A minibinder for a bacterial endonuclease, mutation by mutation

Near the end of this bacterial endonuclease, a phenylalanine sits on a short helix, offering a flat, oily ring to anything that docks there. Around it lie a pair of leucines, the tyrosines and glutamates of a strand, and a loop carrying a threonine and a lysine. This was the site for an 88-residue helical minibinder.

The target sequence: MHSYFVYIVSSRSRNLYTGVTNDLERRISQHKRGLVPGFTKHYRIHRLVYYEEFGDVRAAIEREKQVKHWNRQKRLALIEAQNPTWKDLTEFLFPKFKRTD

The starting binder: MTDREQARFVAGQLVTALAQPPPPPGTMARYRALLRRVATSPSLRREFREALREAARVLAELSANPELAGELRRRVVRAGERILREVE

The two are predicted to dock like this:
């Protein structure tokens, strides 16, 4: 059985990026280390503020596409329903995750 | 994250269970362990702790009876909703 994640990362100013992955810990580590080129690196978008876990890759891909088409207000509502204080969920989900800064 | 914030996040995850295929058993075990741990906190209201314990029991039943997942998904959602009502 494999896990797939649709996730949202945020900058401190709440610029958002939605992605999908089969290895969320590795992907978040890459974001935090600036190893994902482009928009998220440029704007320092690396705080995990939301995720959904799936056992089916097609369901995860469809959900990512759906969320990416939402406007900002709808994505904010999704995040705030479960994480109203906008905490970085990384250490909650991955307790052994190490931060170096 | 405080214990209250963690319980609220897990409750939200339980509420979304009907919209998706069930998550892997390891994820349910992590949520069950978190709910049980937070339920031991004496600083939390009794009704909130009871809601956490009930959700942990429902997750344990799901783990022990995977063939009942359809029926148990509704109970998982209701258990999450109870936590959200009591998290105050």
């Amino acid at each position: 059985m494999h896990s797939y994640f649709v996730y949202i990362v945020s900058s401190r100013s709440r610029n958002l990026y939605t992605g999908v992955t089969n290895d969320l810990e590795r992907r978040i580590s890459q974001h935090k280390r600036g190893l994902v080129p482009g928009f998220t690196k440029h704007y320092r978008i690396h705080r995990l503020v939301y995720y959904e876990e799936f056992g089916d890759v097609r369901a995860a891909i469809e959900r990512e596409k759906q969320v990416k088409h939402w406007n900002r207000q709808k994505r904010l509502a999704l995040i705030e329903a479960q994480n109203p204080t906008w905490k970085d969920l990384t250490e909650f989900l991955f307790p052994k995750f190490k931060r170096t800064d | 994250m405080t214990d209250r914030e963690q319980a609220r996040f897990v409750a939200g995850q339980l509420v979304t269970a009907l919209a998706q295929p069930p998550p892997p058993p390891g994820t349910m075990a992590r949520y069950r362990a978190l709910l049980r741990r937070v339920a031991t906190s004496p600083s939390l209201r009794r009704e909130f702790r009871e809601a956490l314990r009930e959700a942990a029991r429902v997750l344990a039943e799901l783990s022990a009876n995977p063939e009942l997942a359809g029926e148990l998904r509704r109970r998982v959602v209701r258990a999450g909703e109870r936590i959200l009502r009591e998290v105050e």

Every structure and every change in binding described here came from a computer model, and none was measured.

In the starting model, the binder's M1, Q6, F9, V10 and L34 gathered around that phenylalanine, the target's F92. Among the polar contacts, binder Q13 and Y31 hydrogen-bonded to the target's Y51, and binder T27 and R30 engaged its E53. A script chose the mutations, all in the binder, and each candidate was built on the running best and compared with it.

The first candidate combined V10→A in helix 1 with V76→Y in helix 4. The predicted effect was a much tighter hold on the target. V10 had rested against the target's F92, whereas the smaller alanine made no lasting contact, and position 76 had none before or after. The binder shifted its pose, bringing T16, P24 and V58 against the target's E52, F54 and A81, respectively. Trimming position 10 may have let it settle differently, but neither mutation was tested alone. Both were carried forward.

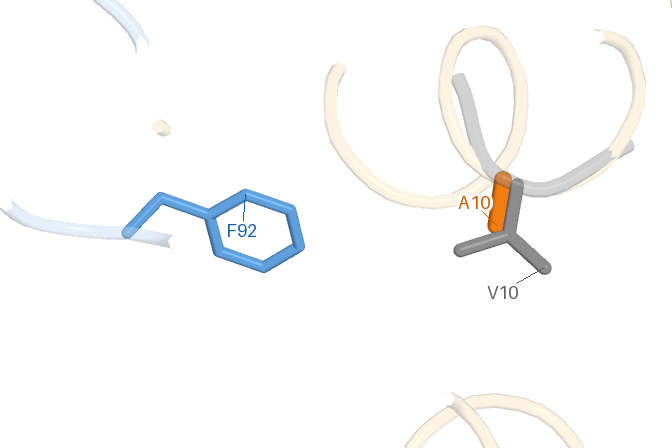
V10→A beside the target's F92, with the old side chain in gray, the new one in orange and target residues in blue. Only one of the repeated predictions is pictured each time, with dashes for its possible hydrogen bonds; the discussion ignores those that don't recur across predictions.

As a variant of the running best, Q13→Y with L62→F was predicted to be a far weaker binder. The model could not place it on the target with confidence. In helix 1, Q13 had hydrogen-bonded to the target's Q82 and the backbone of Y51, while L62 in helix 3 had nestled against the target's W70, K74 and L78. A tyrosine cannot reproduce an amide's bonding geometry, and either new ring could have crowded its surroundings. The pair was dropped.

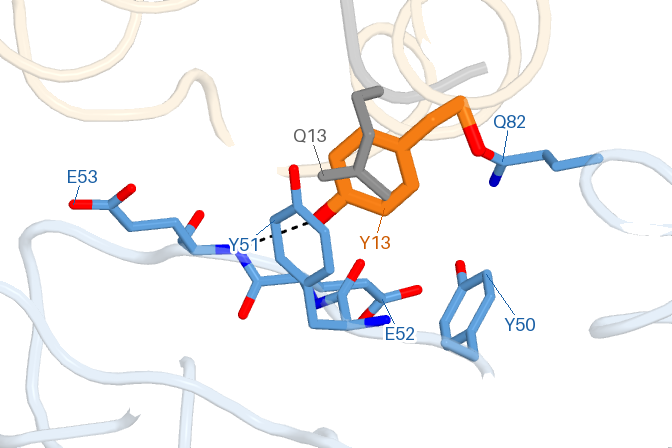
Q13→Y with the target's Y50, Y51, E52, E53 and Q82.

The computed affinity conferred by F9→Q and G12→Y, both in helix 1, trailed that of the running best by a wide margin. Again no reliable docking emerged. F9 had lain among the target's Y51, Q82, L89 and F92, and the backbone of G12 had hydrogen-bonded to Q82. Glutamine is a polar substitute in a largely oily patch, and tyrosine needs room that glycine does not, so either could have been responsible.

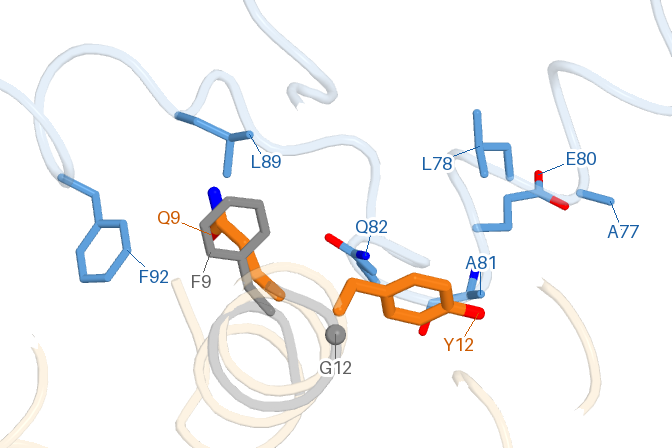
F9→Q and G12→Y laid onto the earlier design's pose, with target residues including A81, Q82, L89 and F92.

R30→W, in helix 2, sharply weakened predicted binding. The arginine had formed a salt bridge with the target's E53, and the tryptophan lay against the target's F92 and L93 instead. Adding a large ring to a hydrophobic surface can look attractive, but here it apparently could not make up for the lost charge pair. Arginine stayed.

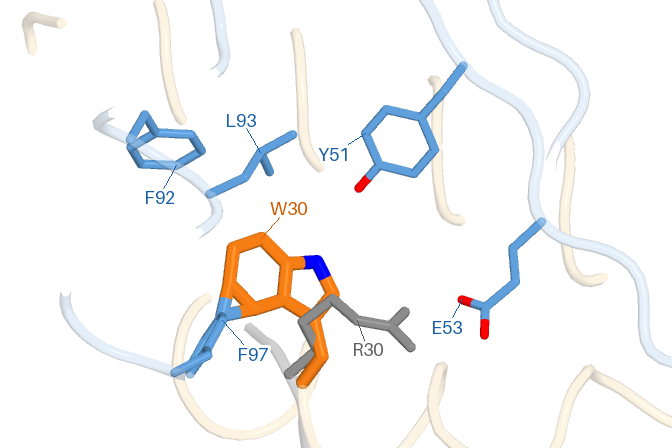
R30→W with the target's Y51, E53, F92, L93 and F97.

F9→V was expected to strengthen the complex with the target. The valine kept the phenylalanine's contacts with the target's L89 and F92 but gave up those with Y51 and Q82. Meanwhile the binder's L34 came back into contact with F92. A compact hydrophobic side chain may have let its neighbors close in around the target's ring more comfortably. This candidate became the running best.

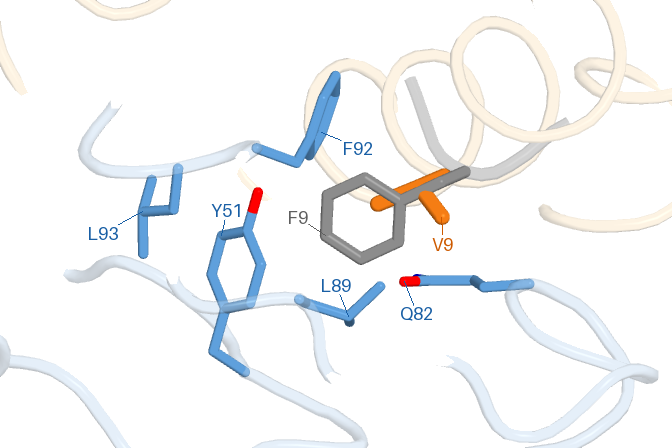
F9→V with the target's Y51, Q82, L89, F92 and L93.

With Q6→R and L34→T in place, modelled binding was much weaker than for the running best. No dependable pose was found. Both original residues had leaned on the target's F92, one from helix 1 and one from helix 2. The candidate put a long, charged side chain at one spot and a shorter, more polar one at the other, plausibly disturbing the ring's surroundings from both sides. It was set aside.

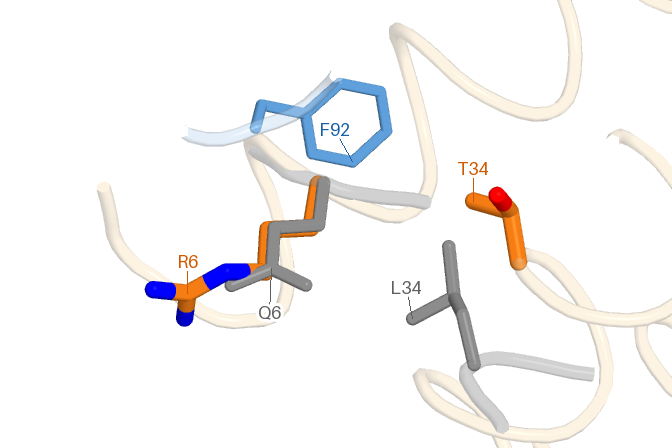
Q6→R and L34→T around the target's F92.

The next candidate paired Y31→V with L34→T, both in helix 2. Its predicted grip on the target was looser. Y31 had hydrogen-bonded to the target's Y51 and touched F92, and valine did neither, while T34 still reached F92. New hydrogen bonds appeared to the target's Q82 and E53, but binder P24, V58 and L62 lost touch with the target's F54, A81 and W70, respectively. The missing tyrosine is a likely contributor, though the threonine cannot be cleared. Neither was kept.

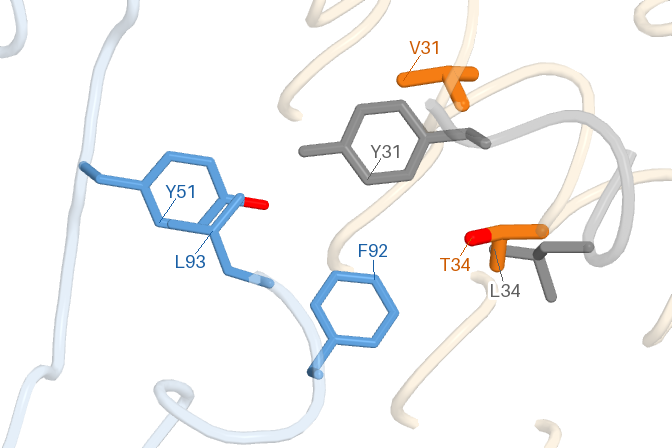
Y31→V and L34→T with the target's Y51, F92 and L93.

P24→N made for a much weaker binder in the model. The proline, in the loop after helix 1, had sat against the target's E53 and F54, whereas the asparagine touched the target's M1. The binder's G12 and T27 gained contacts, but its Y31 came off the target's F92, and its V58 and L62 came off A81 and W70. Proline both stiffens a loop and offers a nonpolar ring, and losing those properties may have unsettled distant parts of the interface.

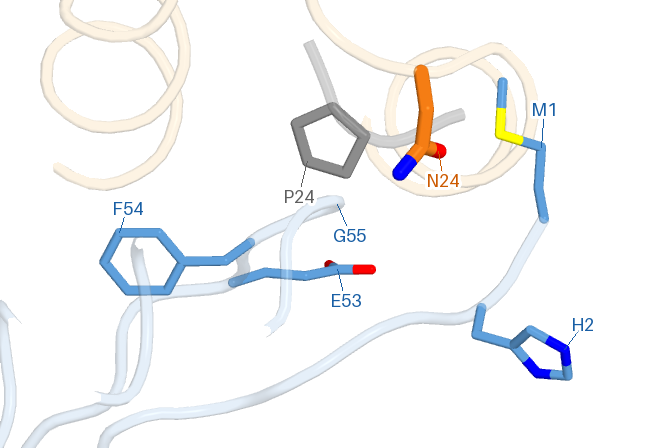
P24→N with the target's M1, H2, E53, F54 and G55.

Predicted affinity with E5→P and L59→P fell far short of the running best. In helix 1, E5 had made a hydrogen bond to the target's T85 and a salt bridge with K87, and proline retained only a simple contact with K87. In helix 3, L59 had just grazed the target, and P59 made no steady contact. The binder's M1 also lost its place against the target's K87, L89 and F92. Proline lacks the backbone hydrogen that helices rely on, so local distortion may have added to the loss of polar bonds.

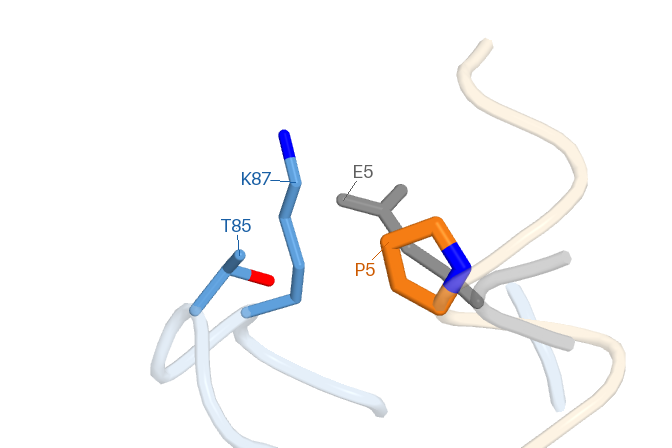
E5→P beside the target's T85 and K87.

Y31→K on its own greatly weakened computed binding. The tyrosine's hydrogen bond to the target's Y51 and its contact with F92 both vanished, and the lysine found no stable partner. A backbone hydrogen bond from binder G12 to the target's Q82 appeared, evidently without compensating. The result suggests that this position benefits from a ring and a hydroxyl together, a combination a flexible, charged chain cannot supply.

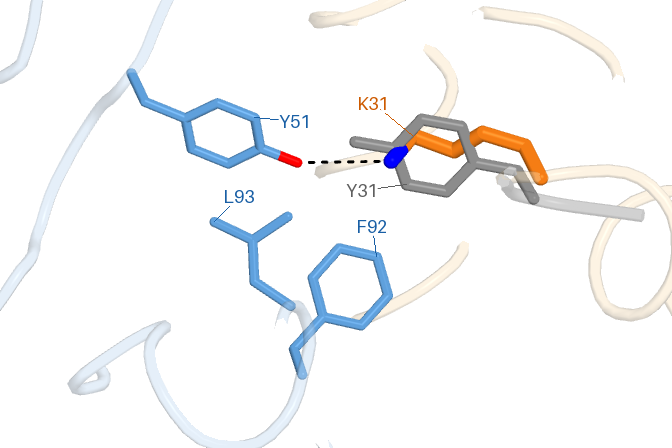
Y31→K with the target's Y51, F92 and L93.

A7→V and T16→S, both in helix 1, were predicted to make the complex stronger. Position 7 had no persistent contact with the target as either residue. T16 had pressed against the target's E52, and the serine, lacking threonine's methyl group, only brushed it. These contacts do not explain the gain, and the credit cannot be divided between the mutations. Both entered the running best.

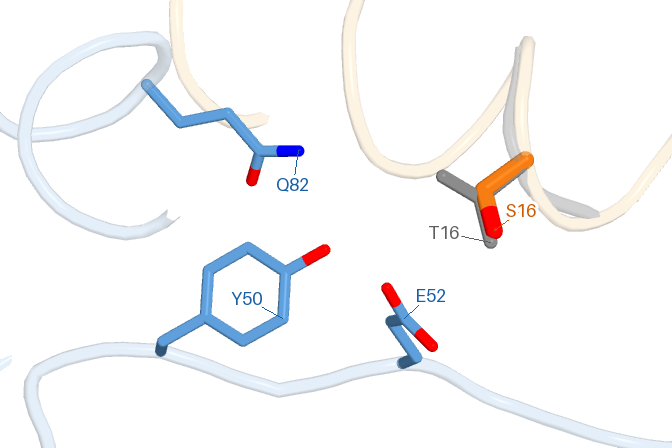
T16→S with the target's Y50, E52 and Q82.

With Y31→K introduced into this updated binder, expected binding was far below that of the running best. This time the lysine formed a salt bridge with the target's E53, and binder G12 again bonded to the target's Q82. But the tyrosine's links to Y51 and F92 were gone, and binder V9 and R30 lost their contacts with the target's Y51 and L93, respectively. Even with a charged partner, lysine seemed a poor replacement for the ring.

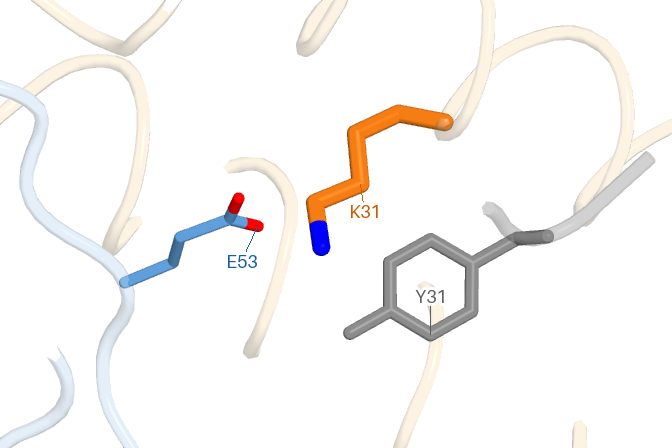
Y31→K beside the target's E53, with the old binder laid onto the new pose.

Then came G26→D, in the loop leading into helix 2. The modelled hold on the target was about the same, neither clearly tighter nor looser. Neither glycine nor aspartate kept up any contact with the target, which probably explains why a new side chain and a negative charge were tolerated. The running best kept its glycine.

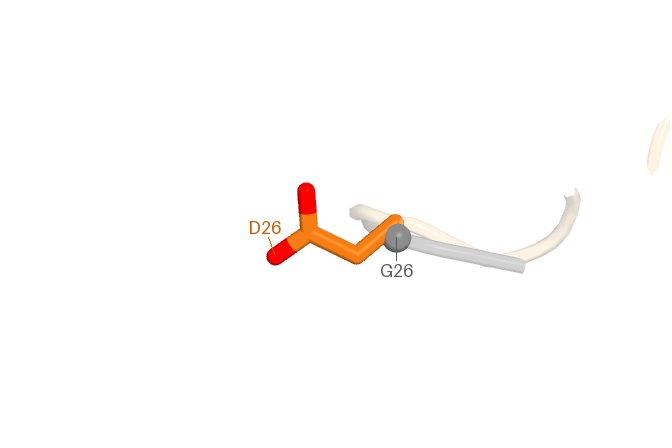
G26→D, with no target residue close enough to be drawn.

The candidate carrying V9→K and P24→N was predicted to be a much poorer binder. Its position on the target was left uncertain. V9 had by now been tucked against the target's Y51, L89 and F92, an unwelcoming place for a charge, and P24 had met E53 and F54. Since P24→N had already been costly alone, this result cannot show how much harm the lysine added.

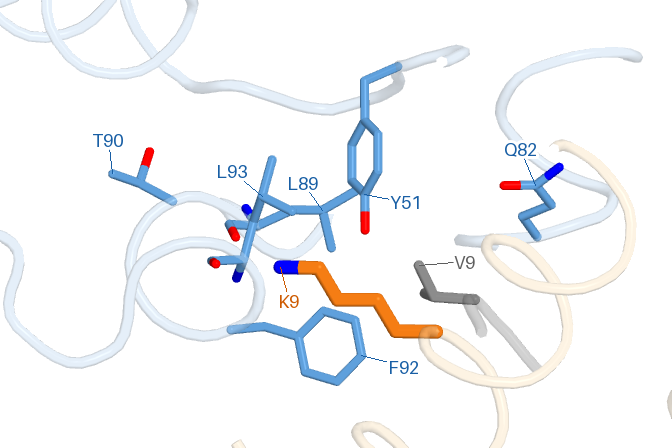
V9→K laid onto the earlier design's pose, with target residues including Y51, L89, F92 and L93.

The affinity computed for L59→H with L62→E lagged far behind the running best. Histidine, like the leucine before it, only skimmed the target's Y50, E52, R63 and L78. Position 62 changed more: leucine had fitted against the target's W70, K74, A77 and L78, while glutamate kept only W70 and gained a salt bridge with R63. The binder's E5 also lost its salt bridge with the target's K87. Trading nonpolar packing for a charge is a plausible cause, although it was not isolated.

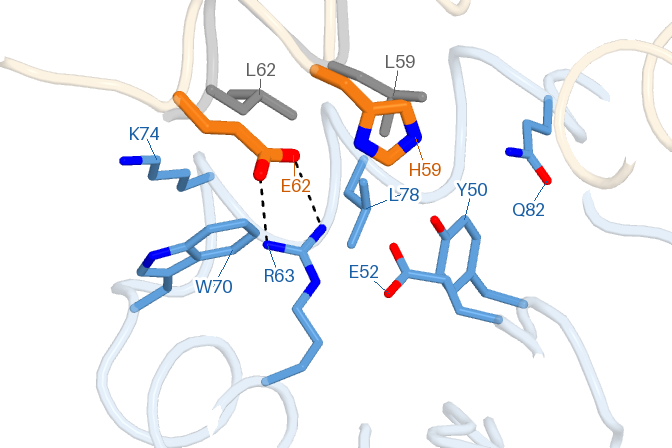
L59→H and L62→E with target residues including R63, W70, K74 and L78.

Y31→K together with R75→E severely weakened binding in the prediction. The model settled on no trustworthy arrangement of the two proteins. R75, in helix 4, had made no regular contact with the target, while Y31 had engaged the target's Y51 and F92. The lysine's earlier results would be enough to account for the drop, leaving the effect of the charge reversal unknown.

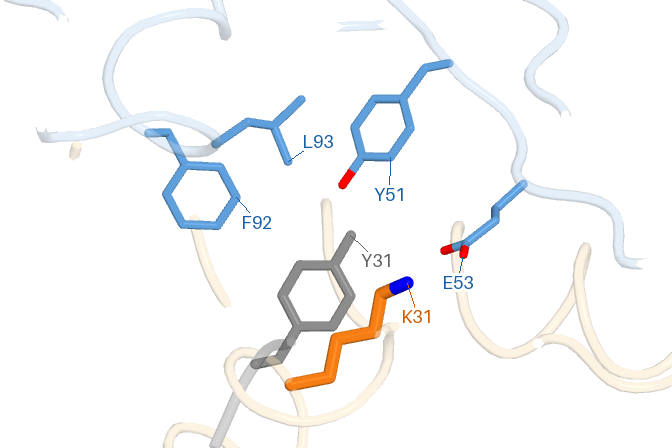
Y31→K with the target's Y51, E53, F92 and L93.

Q6→H was expected to weaken the complex. Histidine touched the target's F92 just as glutamine had, but the binder's V9 lost contact with the target's Y51. The stiffer ring may have nudged helix 1 out of its preferred seat, so glutamine was retained.

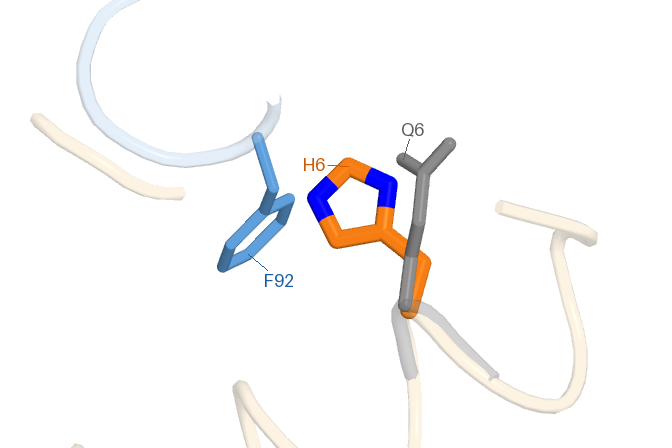
Q6→H beside the target's F92.

With T27→Y and V58→W, predicted binding was far weaker than for the running best. In helix 2, T27 had hydrogen-bonded to the target's E53, and in helix 3, V58 had rested on the target's A81. Neither large aromatic replacement held a contact with the target. Binder V9, R30 and L62 also parted from the target's L89, L93 and W70, respectively, suggesting that one or both rings disturbed the wider fit.

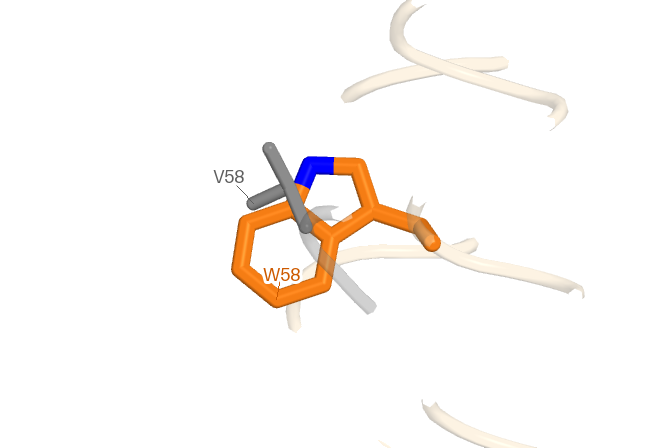
V58→W with the old binder laid onto the new pose and no target residue close enough to be drawn.

The best design overall carried A7→V, F9→V, V10→A, T16→S and V76→Y. It had a confidently modelled interface and was predicted to bind far better than the starting binder.

Its sequence: MTDREQVRVAAGQLVSALAQPPPPPGTMARYRALLRRVATSPSLRREFREALREAARVLAELSANPELAGELRRRYVRAGERILREVE

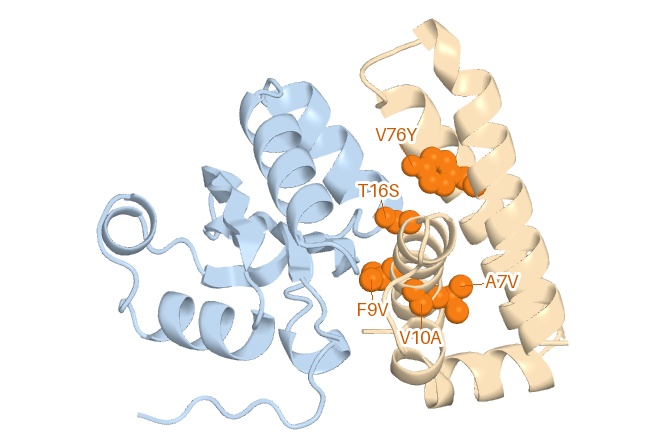
The whole final complex, with the target in pale blue, the binder in pale orange and side chains that differ from the start as orange spheres.

For this target, the predictions favor a close fit around its F92, supplied by binder M1, Q6, V9, Y31 and L34. Position 9 did best with a compact hydrophobic residue, position 6 preferred glutamine to histidine, and position 31 favored a tyrosine that could also hydrogen-bond to the target's Y51. Along the target's strand, the model favors a positive R30 opposite E53 and a proline at position 24 against E53 and F54.

With less certainty, because they changed only in pairs, the predictions support keeping the binder's polar E5 by the target's T85 and K87, Q13 by Y51 and Q82, and T27 by E53. The same caution applies to small residues at binder positions 10, 12 and 16, and to nonpolar V58 and L62 facing the target's A81 and its W70 and L78 patch. The predictions argue against adding bulky rings at the interface, putting prolines into helices, and giving up existing aromatic or hydrophobic contacts for a new salt bridge.